# Edits to a minibinder against a head fiber protein

The target was the head fiber protein from the Terrabacteria group.

Target sequence: MTRNTHNYFAHGGSELVIGGKLTFLPGATIEGGDDLFGQSEPVAQIAYIADSEATTIAALKDDFNGLLAAIRNAGLTASGQ

Starting binder: SMSAKEKAAAVLSILKDMAREISEVDAVDKAAKKAGKKAKRRAKRLTRIAVRNYNRNARKIMAILN

In silico complex, binder last:
């Protein structure tokens, strides 16, 4: 006997019971699953930032803008949102 | 260990402080160009301090993100 009701709705449909296997096929999505599985975003590692050798404030501003670009390229959510 | 959200908040706070200091020193430097030798020496000193602070803060940011 290989077919049975291991997976079924209980309590008039208000509960789904999984007593067997639940399979997600490619392309499936889960709405509301953030609480169940957590969510992570891909983050590229930040490139190494060498010390600034600036001797003028204008050159330092350029180095700072480069730092901002490196952080953006690493995909840091707060800096991009 | 820090979450991604906590890392982003810490990095953003550091960046805001860095931007404020650089903007302030830039304003002093611009004013010093119209002034005497003493004001220009002060602007150069503040620039050196800002570079040192930038380097310290950039290292902090890399440490947070590693």
């Amino acid at each position: 006997m290989t077919r049975n009701t291991h997976n079924y709705f209980a309590h008039g449909g208000s509960e789904l019971v999984i007593g067997g296997k639940l399979t997600f096929l490619p392309g499936a999505t889960i709405e509301g699953g953030d609480d169940l599985f957590g969510q992570s975003e891909p983050v590229a590692q930040i490139a190494y930032i060498a010390d600034s050798e600036a001797t003028t404030i204008a050159a330092l501003k350029d180095d700072f803008n480069g730092l901002l670009a490196a952080i953006r390229n690493a995909g840091l959510t707060a800096s991009g949102q | 260990s820090m979450s991604a959200k906590e890392k982003a908040a810490a990095v953003l706070s550091i960046l805001k402080d860095m931007a404020r200091e650089i903007s302030e020193v830039d304003a002093v430097d611009k004013a010093a160009k119209k002034a005497g030798k003493k004001a220009k020496r002060r602007a150069k000193r503040l620039t050196r301090i800002a570079v040192r602070n930038y380097n310290r803060n950039a290292r902090k940011i890399m440490a947070i993100l590693n």

All structures and outcomes were computed rather than measured, with each effect inferred by comparing predicted interfaces.

## Candidate 1

The binder received Ala8Gly and Ile22Val in helix 1 and Asn55His in helix 2. Ala8 had touched target Leu76, Ile22 had rested against target Leu60, Lys61 and Phe64, and Asn55 had hydrogen-bonded to the target's Ser52 backbone.

Predicted binding after these edits was far weaker, and the starting design remained the baseline. No reliable pose emerged. Reduced nonpolar contact or loss of the hydrogen bond may have contributed.

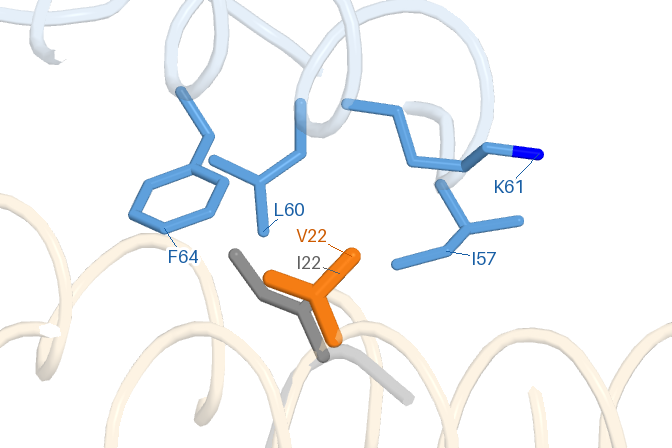
Ile22Val beside target Ile57, Leu60, Lys61 and Phe64, with the old side chain gray, the new one orange and target residues blue. Each close-up shows one of several predicted models, with close polar atoms joined by dashes; only those that persist from model to model count as bonds in the text.

## Candidate 2

Asp17Ala (helix 1) and Ala35Gly (loop) altered residues without steady target contacts. Met62Gln replaced a helix 2 side chain lying against target Tyr48 and Ile49.

The binder was predicted to bind about as before, so the baseline stood. Gln62 only grazed target Ile46, Ala47 and Ile49, and binder Ala8 and Val11 lost target Leu76, suggesting these contacts were not all essential.

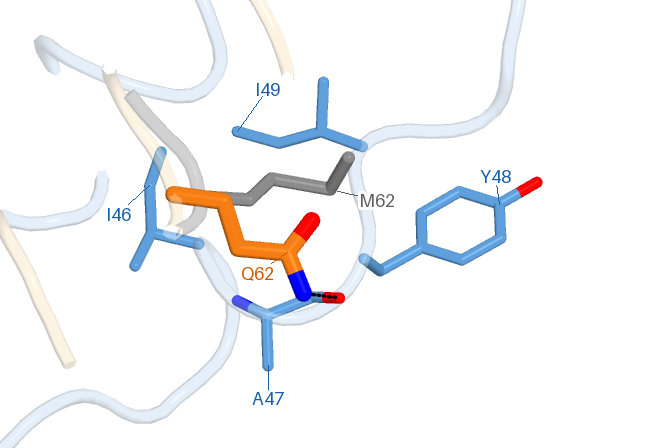
Met62Gln near target Ile46, Ala47, Tyr48 and Ile49.

## Candidate 3

The edits were Val11Ala (helix 1), Val51Ala and Tyr54Phe (helix 2). Val11 had touched target Leu76, and Val51 target Ala54 and Leu60. Tyr54 had contacted target Ser52, Leu60, Phe64 and Leu67 and hydrogen-bonded to the Asp63 backbone.

Predicted affinity turned out lower, and the edits were dropped. Phe54 kept its neighbours but lacked the hydrogen-bonding hydroxyl, while both alanines lost contacts. Either deficit could have mattered.

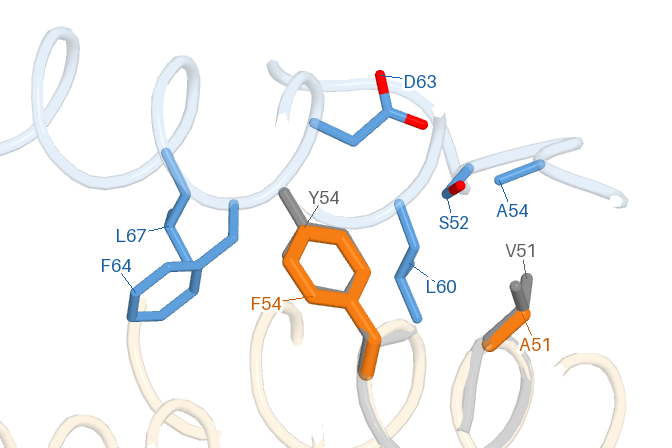
Tyr54Phe and Val51Ala near target Ala54, Leu60 and Asp63, with the old binder laid onto the new pose.

## Candidate 4

Val11Ala was paired with Ala50Lys and Val51Ile in helix 2. Ala50 had brushed target Leu60, next to Val51's contacts with target Ala54 and Leu60.

The modelled variant engaged the target far less strongly than the baseline did and was discarded. Its pose was uncertain, though two larger neighbouring side chains may have crowded target Leu60.

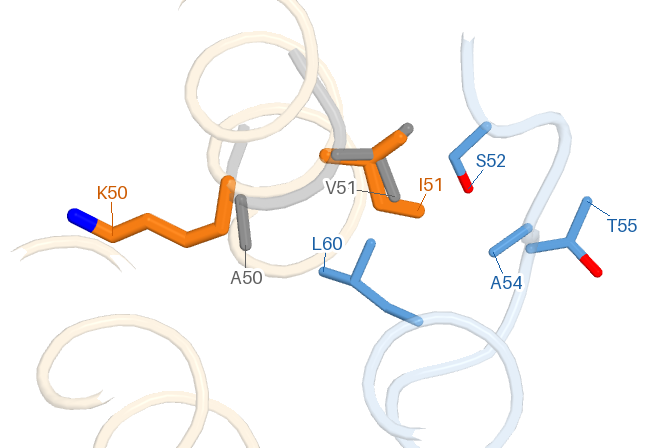
Val51Ile and Ala50Lys near target Ala54 and Leu60, laid onto the earlier pose.

## Candidate 5

Asp26Glu (helix 1) and Arg59Asp (helix 2) altered residues that formed salt bridges with target Lys61 and Asp51, respectively. Leu65Phe (helix 2) enlarged a residue touching target Ile46 and Leu76.

Computed binding was weaker, leaving the baseline unchanged. Glu26 kept its bridge but lost target Ile57, and Phe65 kept both partners. Asp59 placed a negative charge near target Asp51, making repulsion a plausible cause.

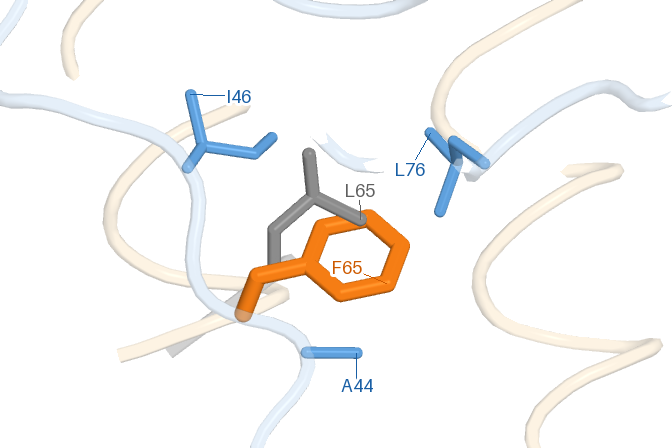
Leu65Phe beside target Ala44, Ile46 and Leu76.

## Candidate 6

Ile22Met, Val51Phe and Arg59Ala changed two residues flanking target Leu60 and the one paired with target Asp51.

The binder was expected to bind much more loosely and was not retained. No dependable pose was found; an aromatic ring may have been too bulky for position 51.

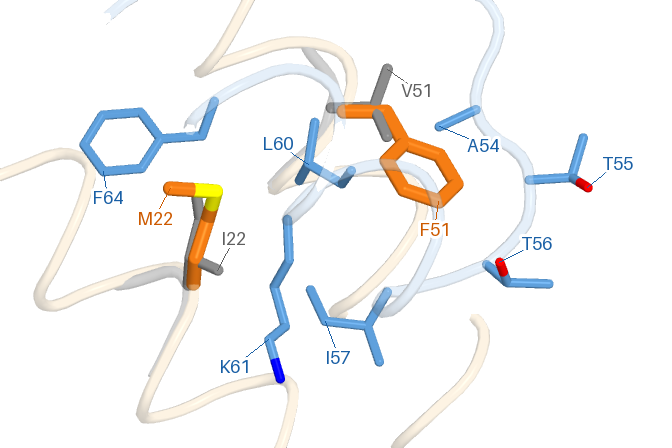
Val51Phe and Ile22Met near target Ala54, Leu60 and Phe64, laid onto the earlier pose.

## Candidate 7

Leu15Lys (helix 1) accompanied Val51Thr and Met62Gln. Leu15 had contacted target Phe64, Leu68 and Ile71, while Val51 and Met62 had made only packing contacts.

Predicted affinity turned out higher, and this candidate became the baseline. Thr51 and Gln62 hydrogen-bonded to the backbones of target Ala54 and Ile49, respectively. Lys15 still touched target Leu68 and Ile71, presumably through its hydrocarbon stem. Pairing with exposed loop backbone probably helped, although no edit was isolated.

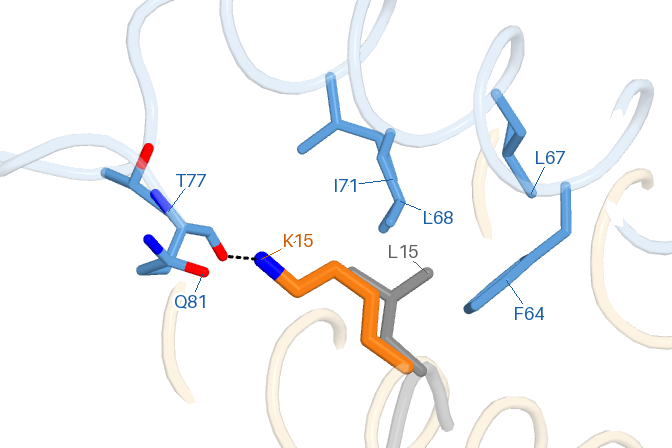
Leu15Lys near target Phe64, Leu68 and Ile71.

## Candidate 8

The edits were Lys15Phe, Asp29Leu (helix 1) and Thr47Val (helix 2). Lys15 had touched target Leu68 and Ile71, Asp29 target Ile57, and Thr47 target Thr56.

The variant was predicted to engage the target far less strongly than the baseline, which was kept. Phe15 added target Phe64 and Leu67, Val47 added target Thr55, and Leu29 retained its partner. These contacts did not explain the decline.

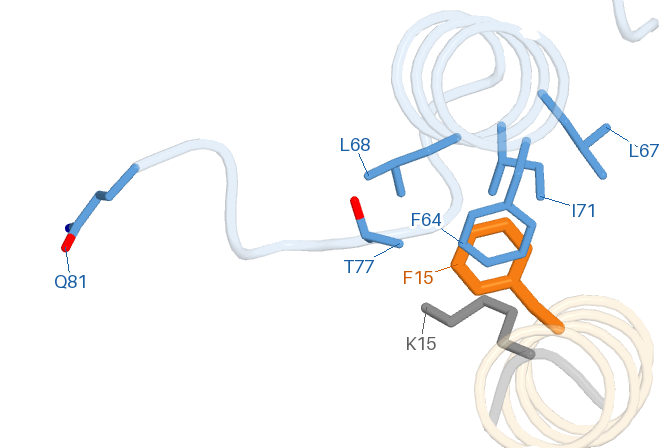
Lys15Phe near target Phe64, Leu67, Leu68 and Ile71.

## Candidate 9

Lys15Ala, Thr51His and Gln62Arg replaced the lysine against target Leu68 and Ile71 and the residues hydrogen-bonded to target Ala54 and Ile49.

Modelled binding was far weaker, and the edits were dropped. Ala15 made only faint contacts, and His51 bonded to the target's Ser52 backbone instead. Arg62 kept its hydrogen bond and added a salt bridge with target Asp51. Lost packing at 15 or added bulk at 51 may have outweighed that bridge.

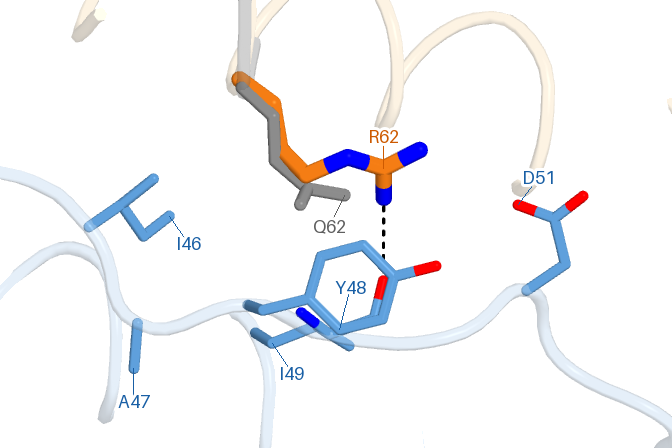
Gln62Arg near target Ile46, Ile49 and Asp51.

## Candidate 10

Lys7Glu (helix 1) joined Asp29Glu and Leu65Ile. Lys7 had skimmed target Leu76, Asp29 had touched target Ile57, and Leu65 target Ile46 and Leu76.

The binder was predicted to bind more loosely, so the baseline stood. Glu29 kept its contact, but Glu7, Ile65 and the unedited Val11 all lost target Leu76, with Ile65 reaching target Ile71 instead. Uncovering that leucine was a possible cause.

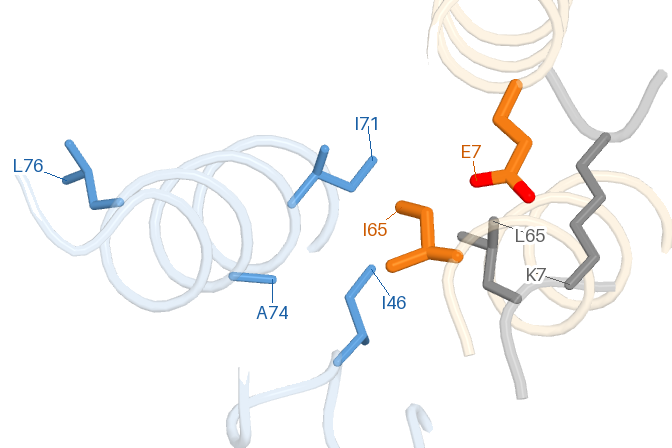
Leu65Ile and Lys7Glu near target Ile46, Ile71 and Leu76.

## Candidate 11

Ile22Lys, Thr47Val and Asn55Arg altered the binder's contacts with target Leu60 and Phe64, with Thr56, and with the Ser52 backbone, respectively.

Computed affinity turned out far lower, and the candidate was discarded. No trustworthy pose resulted. Burying a charge at position 22 may have been costly, though Asn55 was also replaced, as in candidate 1.

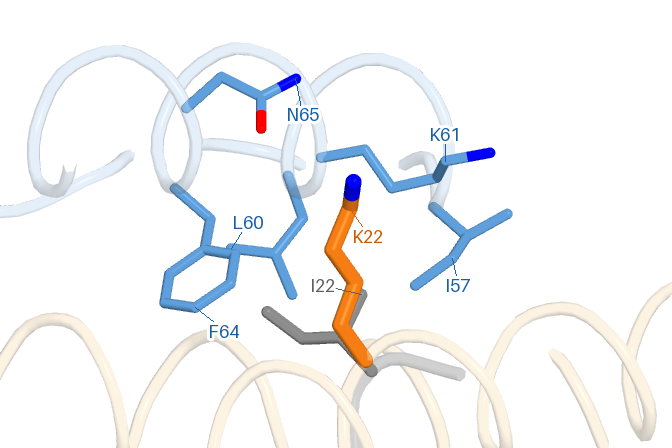
Ile22Lys near target Leu60, Lys61 and Phe64, laid onto the earlier pose.

## Candidate 12

The edits were Ala8Val, Thr51Leu and Gln62Glu. Ala8 had lightly touched target Leu76, while Thr51 and Gln62 had supplied backbone hydrogen bonds.

The modelled variant engaged the target less strongly than the baseline did and was dropped. Val8 remained marginal. Glu62 kept its hydrogen bond but lost packing against target Ile46 and Ile49, and Leu51 could not hydrogen-bond to target Ala54. Both losses probably loosened the hold on these loops.

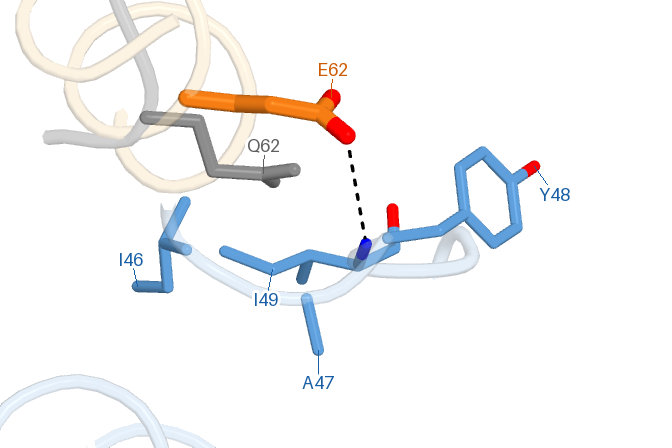
Gln62Glu near target Ile46, Ala47, Tyr48 and Ile49.

## Candidate 13

Val25Ile, Asp26Glu and Asp29Leu all lay in helix 1. Val25 and Asp29 had touched target Ile57, and Asp26 had paired with target Lys61.

Predicted binding was weaker, leaving the baseline in place. All three new residues touched target Ile57 and the salt bridge survived, so the contacts offered no clear explanation.

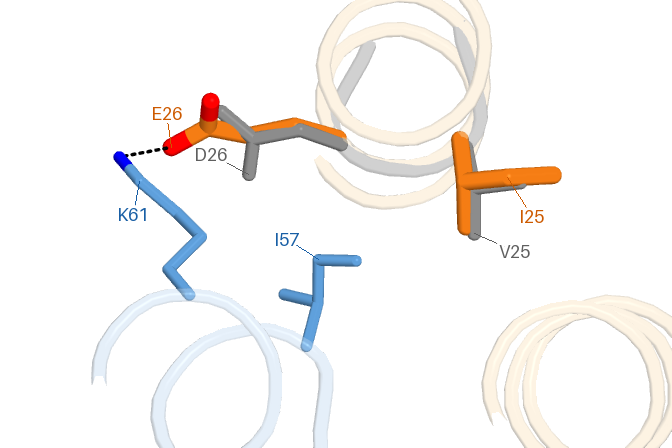
Asp26Glu and Val25Ile near target Ile57 and Lys61, with the old binder laid onto the new pose.

## Candidate 14

Lys15Leu and Gln62Met restored the starting residues facing target Leu68 and Ile49. Asn66Gln lengthened the terminal residue, which had grazed target Gln45.

The binder was expected to bind more loosely and was not kept. Leu15 regained target Phe64 and Met62 target Tyr48, but the hydrogen bond to target Ile49 vanished and Gln66 had no steady contact. Thr51 alone therefore seemed insufficient for candidate 7's gain, although Asn66Gln confounded the comparison.

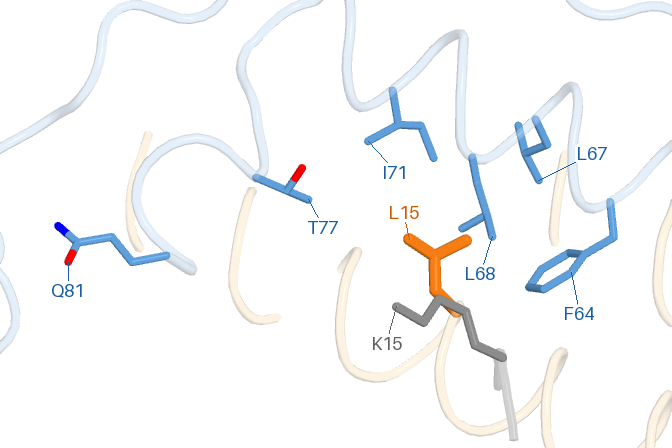
Lys15Leu near target Phe64, Leu68 and Ile71.

## Candidate 15

Ala8Val, Ala50Leu and Ile61Trp (helix 2) enlarged three residues. The alanines had brushed target Leu76 and Leu60, respectively, and Ile61 had rested on target Ile71.

Predicted affinity turned out far lower, and the baseline stood. The pose was unresolved, possibly because the added bulk kept the surfaces apart.

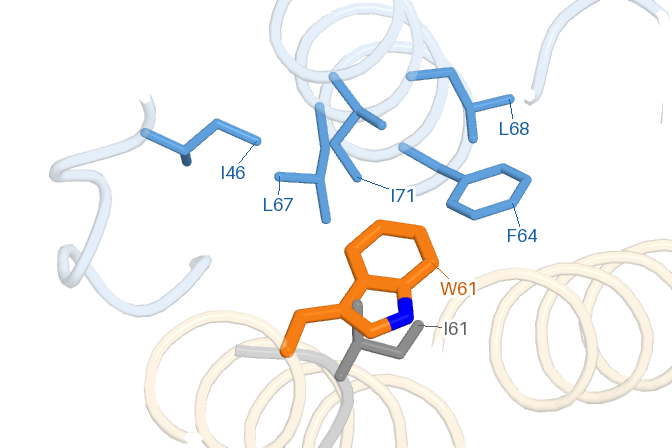
Ile61Trp near target Phe64, Leu67 and Ile71.

## Candidate 16

The edits were Ala4Leu (helix 1), Ala58Leu and Arg59Met (helix 2). Ala4 had lacked steady contacts, Ala58 had skimmed target Leu67, and Arg59 had paired with target Asp51.

The variant was predicted to engage the target about as strongly as the baseline, which was retained. Leu4 made only slight contacts, while Leu58 settled against target Ile49 and Leu67. That packing may have offset the lost salt bridge and lost contacts with target Ile46 and Ile71.

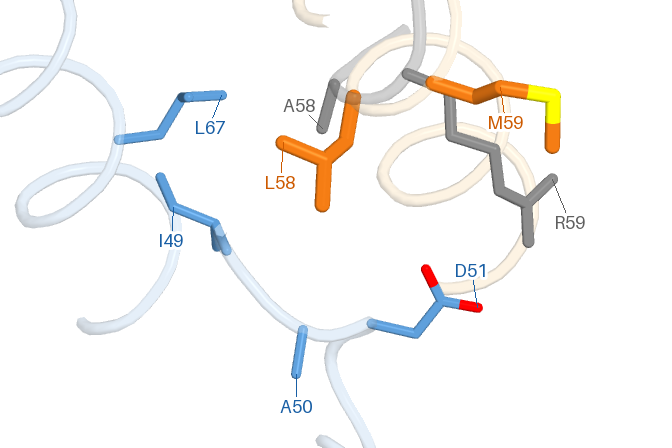
Ala58Leu and Arg59Met near target Ile49, Asp51 and Leu67.

## Candidate 17

Val11Phe and Val25Met (helix 1) accompanied Thr51Trp. Val11 had touched target Ile71 and Leu76, Val25 target Ile57, and Thr51 had bonded to target Ala54.

Computed binding was far weaker, and the edits were dropped. Met25 kept its partner, Phe11 lost target Leu76, and Trp51 bonded to the target's Ser52 backbone instead. Binder residues 15, 18 and 22 each lost a contact, suggesting that the bulky rings displaced helix 1.

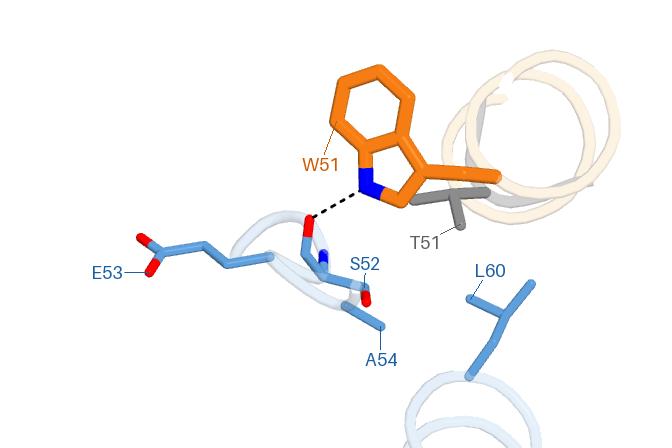
Thr51Trp near target Ser52, Ala54 and Leu60.

## Candidate 18

Met18Leu and Ala19Gly changed helix 1 residues lying against target Phe64, with Met18 also reaching target Leu67. Asn53Asp (helix 2) altered a residue without steady contacts.

The binder was predicted to bind tighter and became the baseline. Leu18 kept only target Phe64, Gly19 grazed it, and Asp53 remained without a partner. The contacts did not account for the gain.

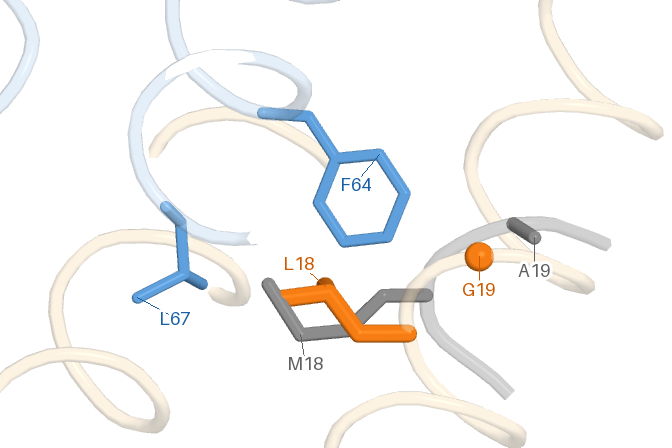
Met18Leu and Ala19Gly near target Phe64 and Leu67.

## Candidate 19

The edits were Ala4Trp, Asp26Pro and Ala50Leu. Ala4 had touched target Glu41, Asp26 target Ile57 and Lys61, and Ala50, faintly, target Leu60.

Modelled affinity turned out far lower, and the baseline stood. All three new residues made only glancing contacts. Pro26 removed the salt bridge with target Lys61 and may have distorted helix 1.

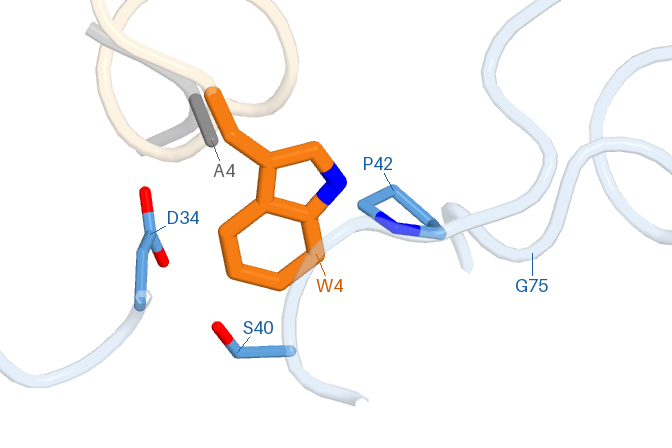
Ala4Trp near target Asp34, Ser40, Pro42 and Gly75, with the old binder laid onto the new pose.

## Final design

Candidate 18 was the best overall, carrying Leu15Lys, Met18Leu, Ala19Gly, Val51Thr, Asn53Asp and Met62Gln. Its interface was modelled with confidence, and its predicted binding was far stronger than the starting design's.

Final sequence: SMSAKEKAAAVLSIKKDLGREISEVDAVDKAAKKAGKKAKRRAKRLTRIATRDYNRNARKIQAILN

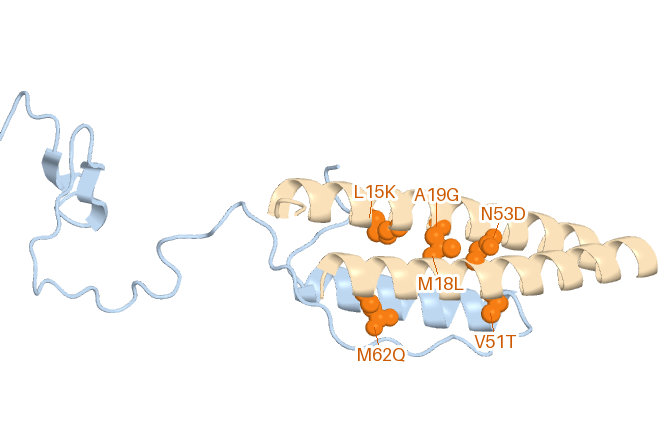
The final complex, with the target pale blue, the binder pale orange and side chains differing from the start as orange spheres.

## What the predictions favored

The predictions favored moderately sized nonpolar residues along the target's helical face: binder Leu18 and Ile22 at target Phe64, Val25 at target Ile57, and Val11 and Leu65 at target Leu76. Lys15 covered target Leu68 and Ile71, and Tyr54 combined broad packing with a hydrogen bond to the target's Asp63 backbone.

Along the target's loops, they favored neutral polar side chains, with binder Thr51, Asn55 and Gln62 bonding to the backbones of target Ala54, Ser52 and Ile49. Binder Asp26 and Arg59 complemented target Lys61 and Asp51, although the latter bridge appeared replaceable.

Because edits came in groups, individual assignments remained inferences. The predictions argued against bulky residues at binder positions 50 and 51, replacing Ile22 or Asn55, proline within helix 1, and negative charge facing target Asp51. Additional nonpolar contact did not by itself mean stronger predicted binding.